The site considered here, on the NTR domain of human ADAMTS-like protein 5, poses a problem of mixed chemistry. Its strands display tryptophan, leucine and valine beside glutamate and glutamines, and an adjoining loop sets a proline next to an aspartate. A binder, here a 119-residue nanobody, has to cover the nonpolar surface without leaving polar groups buried and unpaired.

Target sequence: CPPCPDTRGRAHRLLHYCGSDFVFQARVLGHHHQAQETRYEVRIQLVYKNRSPLRAREYVWAPGHCPCPMLAPHRDYLMAVQRLVSPDGTQDQLLLPHAGYARPWSPAEDSRIRLTARRC

Starting nanobody: QVQLVESGGGVVQPGRSLRLSCAASGFTFSEYSMGWYRQAPGKQRELVAYINSDGSRIRYADSVKGRFTISRDNSKNTMYLQMNSLKPEDTAVYYCARFGRWAVFPDYWGQGTQVTVSS

In silico complex, binder last:
């Protein structure tokens, strides 16, 4: 997979926190890469922002076979996602958009995201 | 490579009909949900009609319900949009779109075909 663009910084974090439906910490349990999409199974550990209840396990979808950012299995991430619903209403998914916010969890990033929440 | 090729657009008078076709290749057509989108000048692209992989679930934009019919023939790898009782408001470029197998949004688009409804 090609290297991902650098999307670090305060402004990027703010954009995605304020603009996303959900922000949470989750453990990546596994992944499945297809030609046009990648699906991650995650166990949600802490919710920072939600528009509706989240299940303990969710699927997070990303565009492409080599999404950016790419998530490693068995690792904890802070991520911001959107809920999309299929046109027939029978499916929904959490979307990590291209070049979206997902960072390995750390105490420093936890602090940054909590401060970001105040500025929406 | 995934290809979606629209045809059937044209210029027609209000109240007339057109039938659009989308020929698909480069993937197993019968495994994917499909849709027709349209984009009028200066406006955002909007979903017009949706059809799931076997045709058992169909949805329309409110503005076209009762006038447009989406269908598919999986043996011919082709999707159709029958557009009846056309109005000037239907004037747009119409795009064939494939929805990702596990995604709820399109991942491939055709080139578009122009439909113009004017007297």
């Amino acid at each position: 997979c090609p290297p991902c663009p650098d999307t670090r910084g305060r402004a990027h974090r703010l954009l995605h926190y304020c603009g996303s439906d959900f922000v949470f910490q989750a453990r990546v349990l596994g992944h499945h890469h297809q030609a046009q999409e990648t699906r991650y199974e995650v166990r949600i550990q802490l919710v920072y922002k939600n528009r509706s209840p989240l299940r303990a396990r969710e699927y997070v979808w990303a565009p492409g076979h080599c999404p950016c950012p790419m998530l490693a299995p068995h690792r904890d991430y802070l991520m911001a996602v959107q809920r999309l619903v299929s046109p027939d209403g029978t499916q929904d998914q959490l979307l990590l958009p291209h070049a979206g916010y997902a960072r390995p969890w750390s105490p420093a990033e936890d602090s940054r995201i909590r401060l970001t929440a105040r500025r929406c | 490579q995934v290809q979606l090729v629209e045809s059937g657009g044209g210029v027609v008078q209000p109240g007339r009909s057109l039938r659009l076709s989308c020929a698909a290749s480069g993937f197993t057509f019968s495994e994917y949900s499909m849709g027709w989108y349209r984009q009028a000048p200066g406006k955002q692209r909007e979903l017009v009609a949706y059809i799931n992989s076997d045709g058992s679930r169909i949805r329309y934009a409110d503005s076209v319900k009762g006038r447009f019919t989406i269908s598919r023939d999986n043996s011919k790898n082709t999707m159709y949009l029958q557009m009846n009782s056309l109005k000037p408001e239907d004037t747009a470029v119409y795009y064939c779109a494939r929805f990702g197998r596990w995604a709820v949004f399109p991942d491939y688009w055709g080139q578009g075909t122009q439909v113009t409804v004017s007297s």

All structures and binding outcomes here come from prediction, and none is measured. Residues are numbered sequentially along each chain, not by an antibody scheme.

Initially, the nanobody's CDR2 meets the target loop around Pro87 and Asp88, while CDR3 lies across the strands bearing Glu37, Trp61, Leu84 and Gln93. Each variant is made from the best design so far and compared with it.

## Variant 1: W102F

What W102F does to predicted binding is leave it about as is. The binder's Trp102 touches target His32, Gln34, Glu37, Arg39 and Trp61. Phenylalanine keeps only Trp61, and its backbone hydrogen bond moves from target Glu37 to Gln93. Binder Asp107 also ceases to sit near the like-charged Glu37, which may offset the losses. The replacement is not kept.

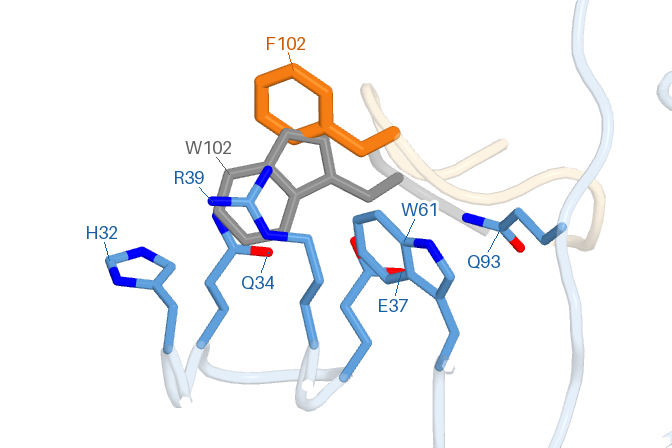
W102F, with the old side chain gray, the new one orange, and target residues including Gln34, Glu37 and Trp61 blue. In every panel, a dashed line is a polar contact in that particular model; only those that persist from model to model count as bonds in the text.

## Variant 2: D107E

In silico, D107E should not appreciably alter affinity for the target. The binder's Asp107 rests against target Gln36, close to Glu37. Glutamate gives up the Gln36 contact and still places a negative charge near Glu37, so any repulsion probably persists. The starting design stays.

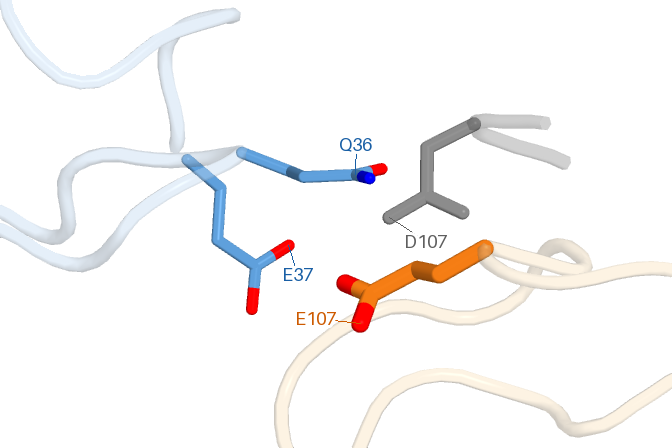
D107E beside target Gln36 and Glu37.

## Variant 3: A103G

For the A103G variant, the modelled interface binds much as before. The binder's Ala103 only grazes target Glu37, Trp61 and Gln93, and glycine makes a backbone hydrogen bond to Gln93. The methyl group apparently contributes little in this setting. Glycine is not carried forward.

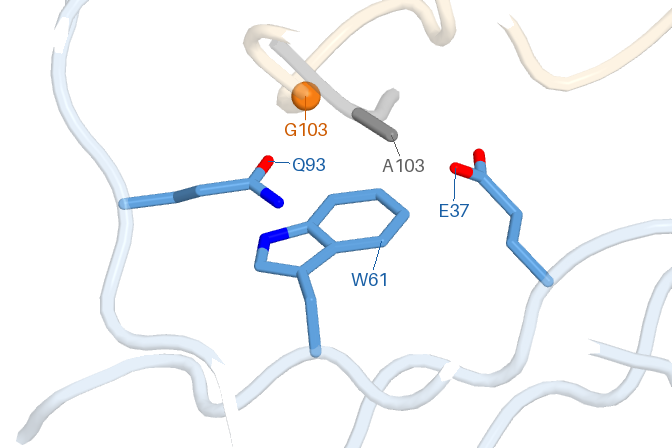
A103G with target Glu37, Trp61 and Gln93.

## Variant 4: Y50K

Computed against the best design so far, Y50K is negative for binding. Tyr50, in the binder's CDR2, lies against target Pro87 and Asp88 and hydrogen-bonds to the latter. Lysine might seem a natural partner for aspartate, but it lacks a ring to cover proline. This variant cannot be placed reliably on the target, so that explanation rests on the old contacts alone.

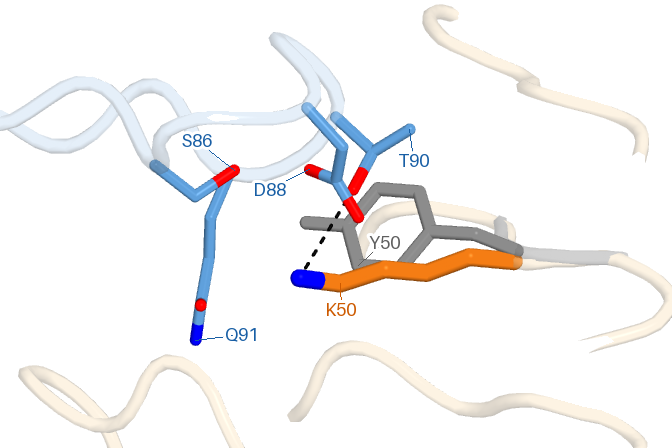
Y50K, with the old binder laid onto the new pose, near target Ser86, Asp88, Thr90 and Gln91.

## Variant 5: Y50N + D107S

The predicted outcome of Y50N + D107S is a less stable complex. The binder loses both the ring that meets target Pro87 and the negative charge near Glu37. No dependable binding geometry emerges, and the effects of the two replacements cannot be separated.

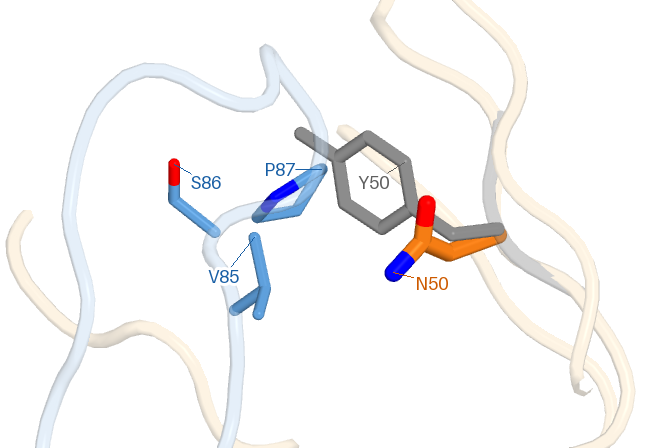
Y50N, with the old binder laid onto the new pose, near target Val85, Ser86 and Pro87.

## Variant 6: Y50E

Y50E is predicted to be unfavorable for binding. Glutamate removes the binder's ring and would bring a negative charge toward target Asp88, although the pose is again uncertain. Loss of tyrosine is the feature shared by these three variants, and plausibly their common problem. The starting design remains the best so far.

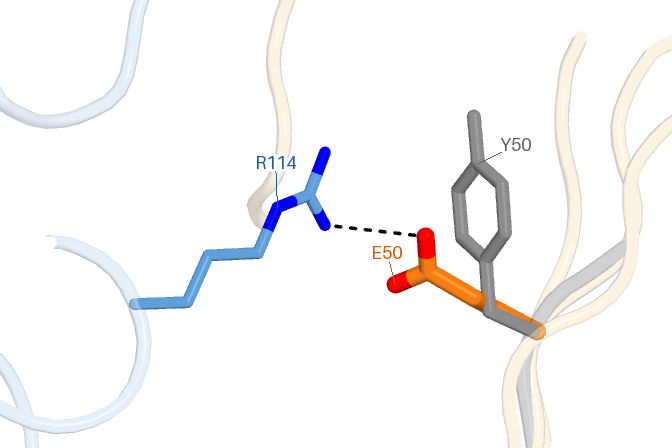
Y50E, with the old binder laid onto the new pose, and target Arg114.

## Variant 7: V104P + D107Y

What V104P + D107Y does to predicted binding is strengthen it greatly. In CDR3, Pro104 retains valine's contacts with target Leu84, Val85, Ser86 and Gln93, though the backbone hydrogen bond to Gln93 goes. Tyr107 replaces the like-charge pairing with a hydrogen bond to target Glu37, and the backbone of binder Arg101 now bonds to Glu37 too.

Proline may stiffen the loop while tyrosine relieves repulsion, but this variant cannot divide the credit. Both replacements are carried forward.

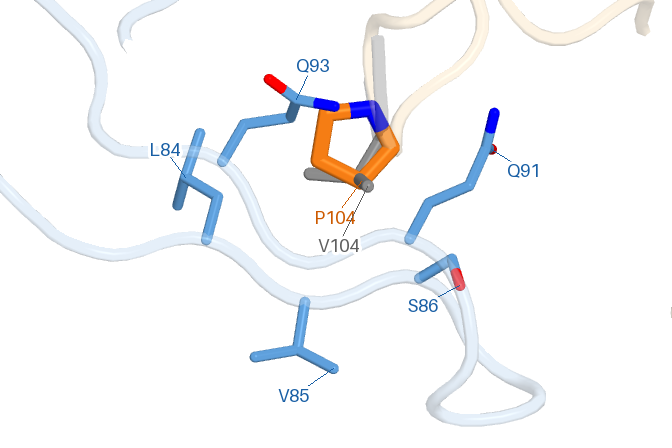
V104P among target Leu84, Val85, Ser86, Gln91 and Gln93.

## Variant 8: A103F + F105M

In silico, A103F + F105M should lower affinity. The binder's Phe103 reaches target Trp61, Leu84, Gln93 and Leu95, but lacks the backbone hydrogen bond to Glu37 that Ala103 now makes. Met105 finds no lasting contact, whereas Phe105 touches target Trp61 and Leu84. Either loss could be responsible, and neither replacement is kept.

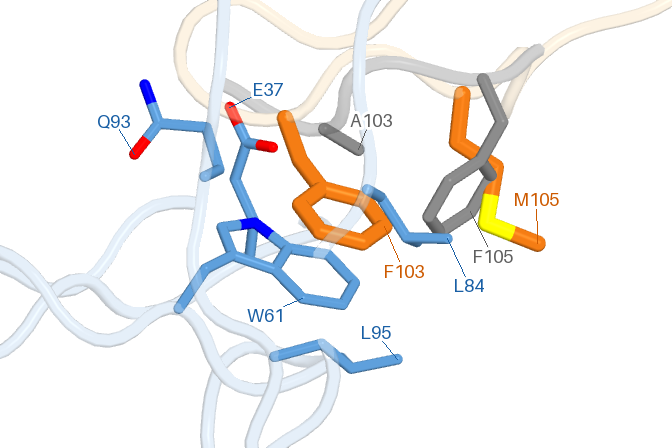
A103F + F105M with target Glu37, Trp61, Leu84, Gln93 and Leu95.

## Variant 9: A103V

For the A103V variant, the modelled interface binds far better. Valine preserves alanine's backbone hydrogen bond to target Glu37 and its contact with Trp61, while adding packing against Glu37 and Leu95. A compact branched side chain seems to fill the available space without displacing the backbone. A103V joins V104P + D107Y in the best design so far.

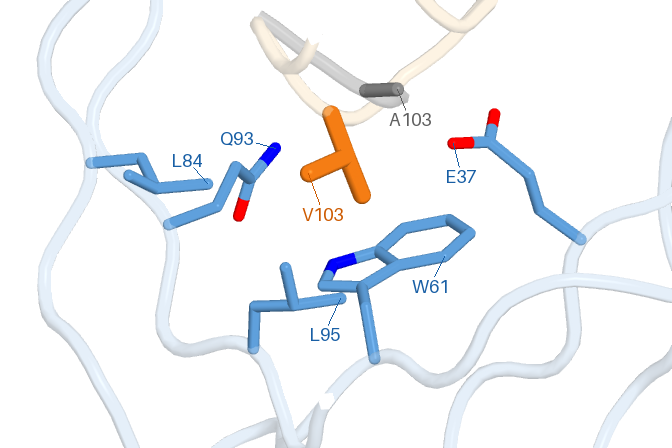
A103V with target Glu37, Trp61, Leu84, Gln93 and Leu95.

## Variant 10: P104V

Computed against that design, P104V is strongly negative for binding. Valine touches the same target residues as proline and even regains the backbone hydrogen bond to Gln93, so local contacts do not explain the drop. Nearby, binder Arg101 loses its hold on target Ala35 and Gln91. This reversal isolates the value of Pro104, which may lie in shaping the loop, and proline stays.

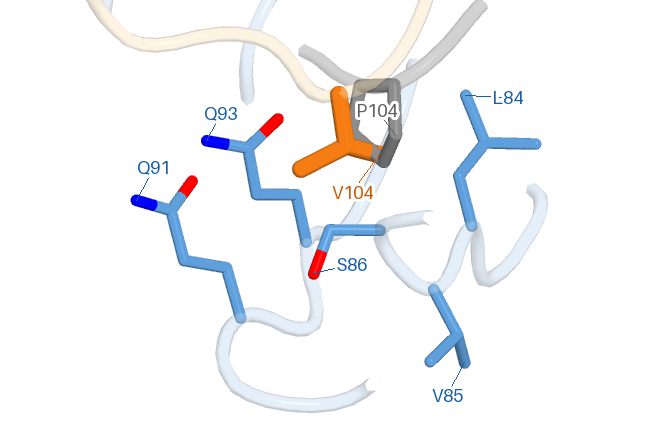
P104V among target Leu84, Val85, Ser86, Gln91 and Gln93.

## Variant 11: R101L

The expected outcome of R101L is to destabilize the complex. Leucine maintains the binder's backbone hydrogen bonds to target Glu37 and Gln91 but loses arginine's contact with Ala35. A long side chain with a positive tip may suit this polar, acidic neighborhood better, although no salt bridge is seen. Arg101 is retained.

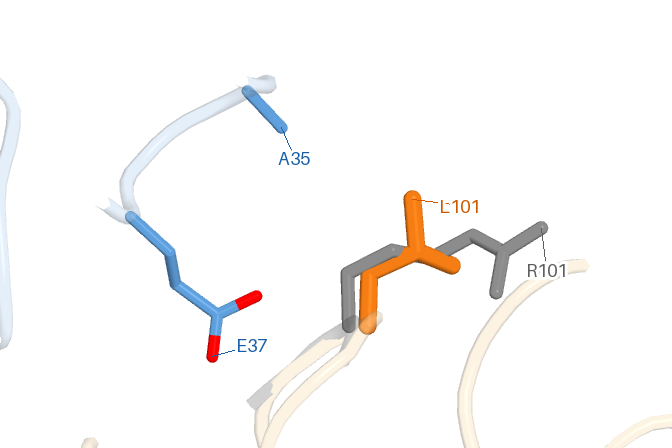
R101L beside target Ala35 and Glu37.

## Variant 12: W102R

W102R is predicted to be highly unfavorable. The binder's Trp102 now touches target Gln34 and Trp61, with backbone hydrogen bonds to Glu37, Gln91 and Gln93. Arginine holds only Trp61 and Gln93, and its binder neighbors Arg101 and Val103 also lose their backbone bonds to Glu37. An aromatic ring here probably helps seat this whole stretch, and the replacement is dropped.

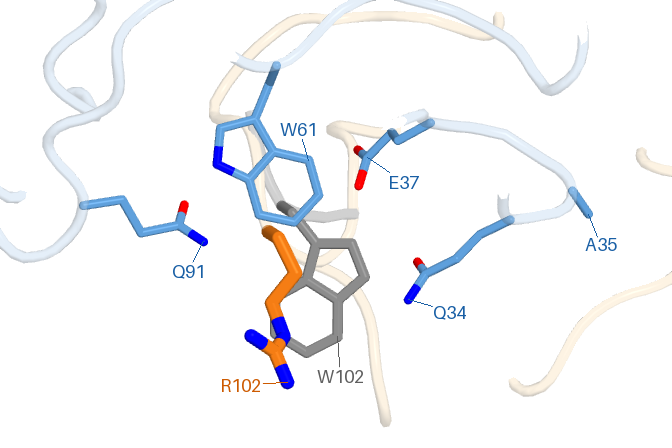
W102R with target Gln34, Ala35, Glu37, Trp61 and Gln91.

## Variant 13: R101L + P104V

What R101L + P104V does to computed binding is weaken it greatly. The binder's Leu101 does reach target Ala35 this time, but lacks the backbone bond to Gln91. Val104 loses touch with target Val85, and binder Tyr107 no longer hydrogen-bonds to Glu37. Each replacement fares poorly alone, and combining them brings no rescue.

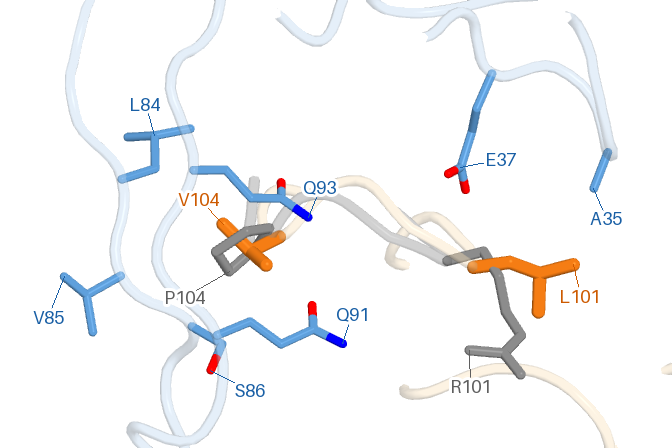
R101L + P104V with target residues including Ala35, Glu37, Val85 and Gln91.

## Variant 14: Y50N + P104W

In silico, Y50N + P104W should lower affinity sharply. The binder's Asn50 merely brushes target Pro87 and loses tyrosine's hydrogen bond to Asp88. Trp104 hydrogen-bonds to target Val85 and Gln93, but its contacts shift away from Leu84 toward Pro87. Both positions have already proved sensitive, so both may contribute. Neither replacement is kept.

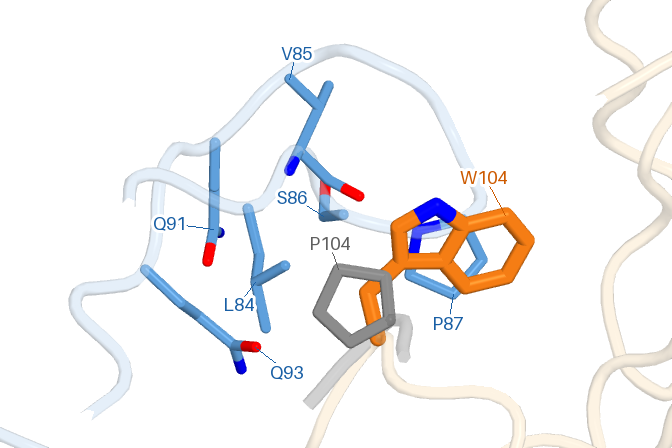
P104W with target Leu84, Val85, Ser86, Pro87, Gln91 and Gln93.

## Variant 15: R57Y

Computed against the best design so far, R57Y is negative for binding. Arg57 in CDR2 lies along target Asp88 and Thr90. Tyrosine leaves Thr90 for Pro87 and hydrogen-bonds to its backbone, while binder Tyr50 loses Asp88 and framework Leu47 loses Pro87. The new contact appears to come at its neighbors' expense, so arginine stays.

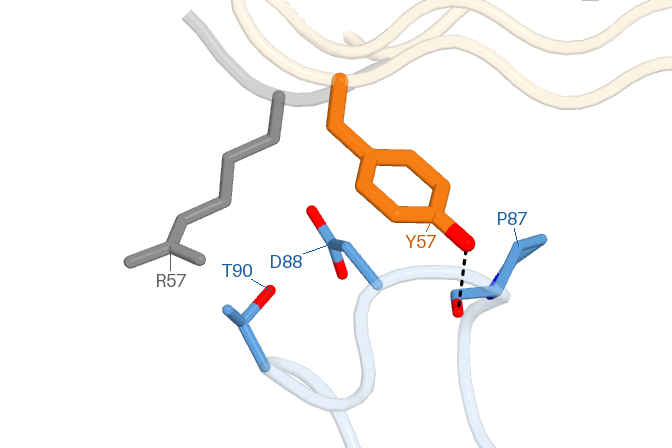
R57Y beside target Pro87, Asp88 and Thr90.

## Variant 16: V103M

The predicted outcome of V103M is a much less stable complex. Methionine keeps valine's contacts and extends to target Leu84 and Gln93, yet binder Arg101 loses Ala35 and its backbone bond to Gln91. The longer side chain may push the loop out of position, so touching more of the target need not mean fitting it better. Valine is retained.

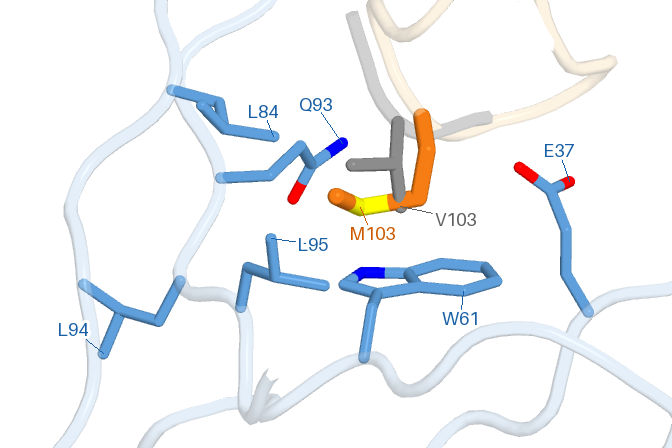
V103M with target residues including Glu37, Trp61, Leu84 and Leu95.

## Variant 17: W102F

W102F is predicted to be favorable in this background. Like the binder's tryptophan, phenylalanine touches target Gln34 and Trp61 and makes backbone hydrogen bonds to Glu37 and Gln93. It gives up the bond to Gln91 but adds packing against Glu37. The same replacement is neutral in variant 1, which suggests that the smaller ring's advantage depends on the surrounding CDR3. It is carried forward.

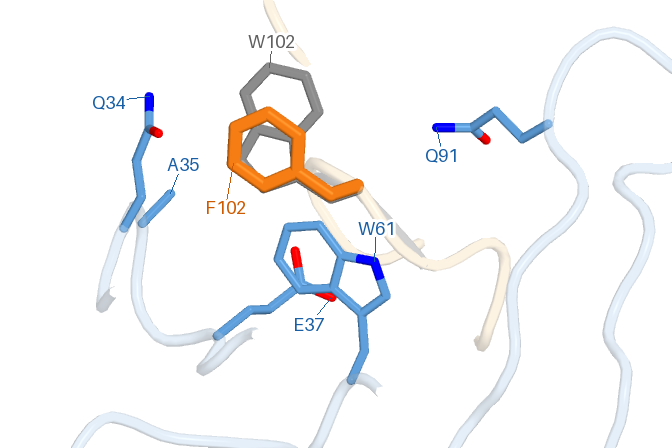
W102F with target Gln34, Ala35, Glu37, Trp61 and Gln91.

## The resulting design

The best design overall carries W102F + A103V + V104P + D107Y. It is predicted to bind far better than the start, and its interface is modelled with confidence.

Final nanobody: QVQLVESGGGVVQPGRSLRLSCAASGFTFSEYSMGWYRQAPGKQRELVAYINSDGSRIRYADSVKGRFTISRDNSKNTMYLQMNSLKPEDTAVYYCARFGRFVPFPYYWGQGTQVTVSS

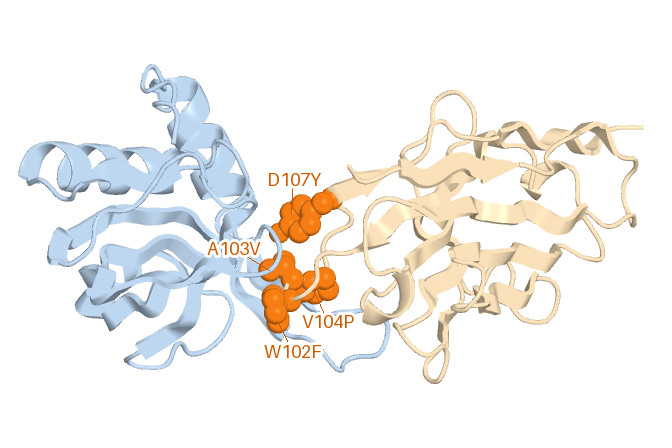
The whole final complex, with the target pale blue, the binder pale orange, and side chains that differ from the start as orange spheres.

## What this target wants from a binder

The predictions favor a CDR3 whose backbone hydrogen-bonds to target Glu37, Gln91 and Gln93 while its side chains cover Trp61, Leu84 and Leu95. On the binder, that means arginine at 101, an aromatic ring at 102 (preferably phenylalanine in the final loop), a compact valine at 103 and proline at 104. Phe105 covers the target leucines and Tyr107 offers Glu37 a neutral hydrogen-bonding partner, though neither contribution is tested alone. At the target's Pro87 and Asp88, the predictions favor keeping binder Tyr50 and Arg57, with the untested Leu47 and Arg59 alongside.

They argue against charged replacements at binder position 50, arginine at 102, leucine at 101, tyrosine at 57, bulky side chains at 103 and loss of proline at 104. Above all, they favor side chains that fit while leaving their neighbors' hydrogen bonds intact.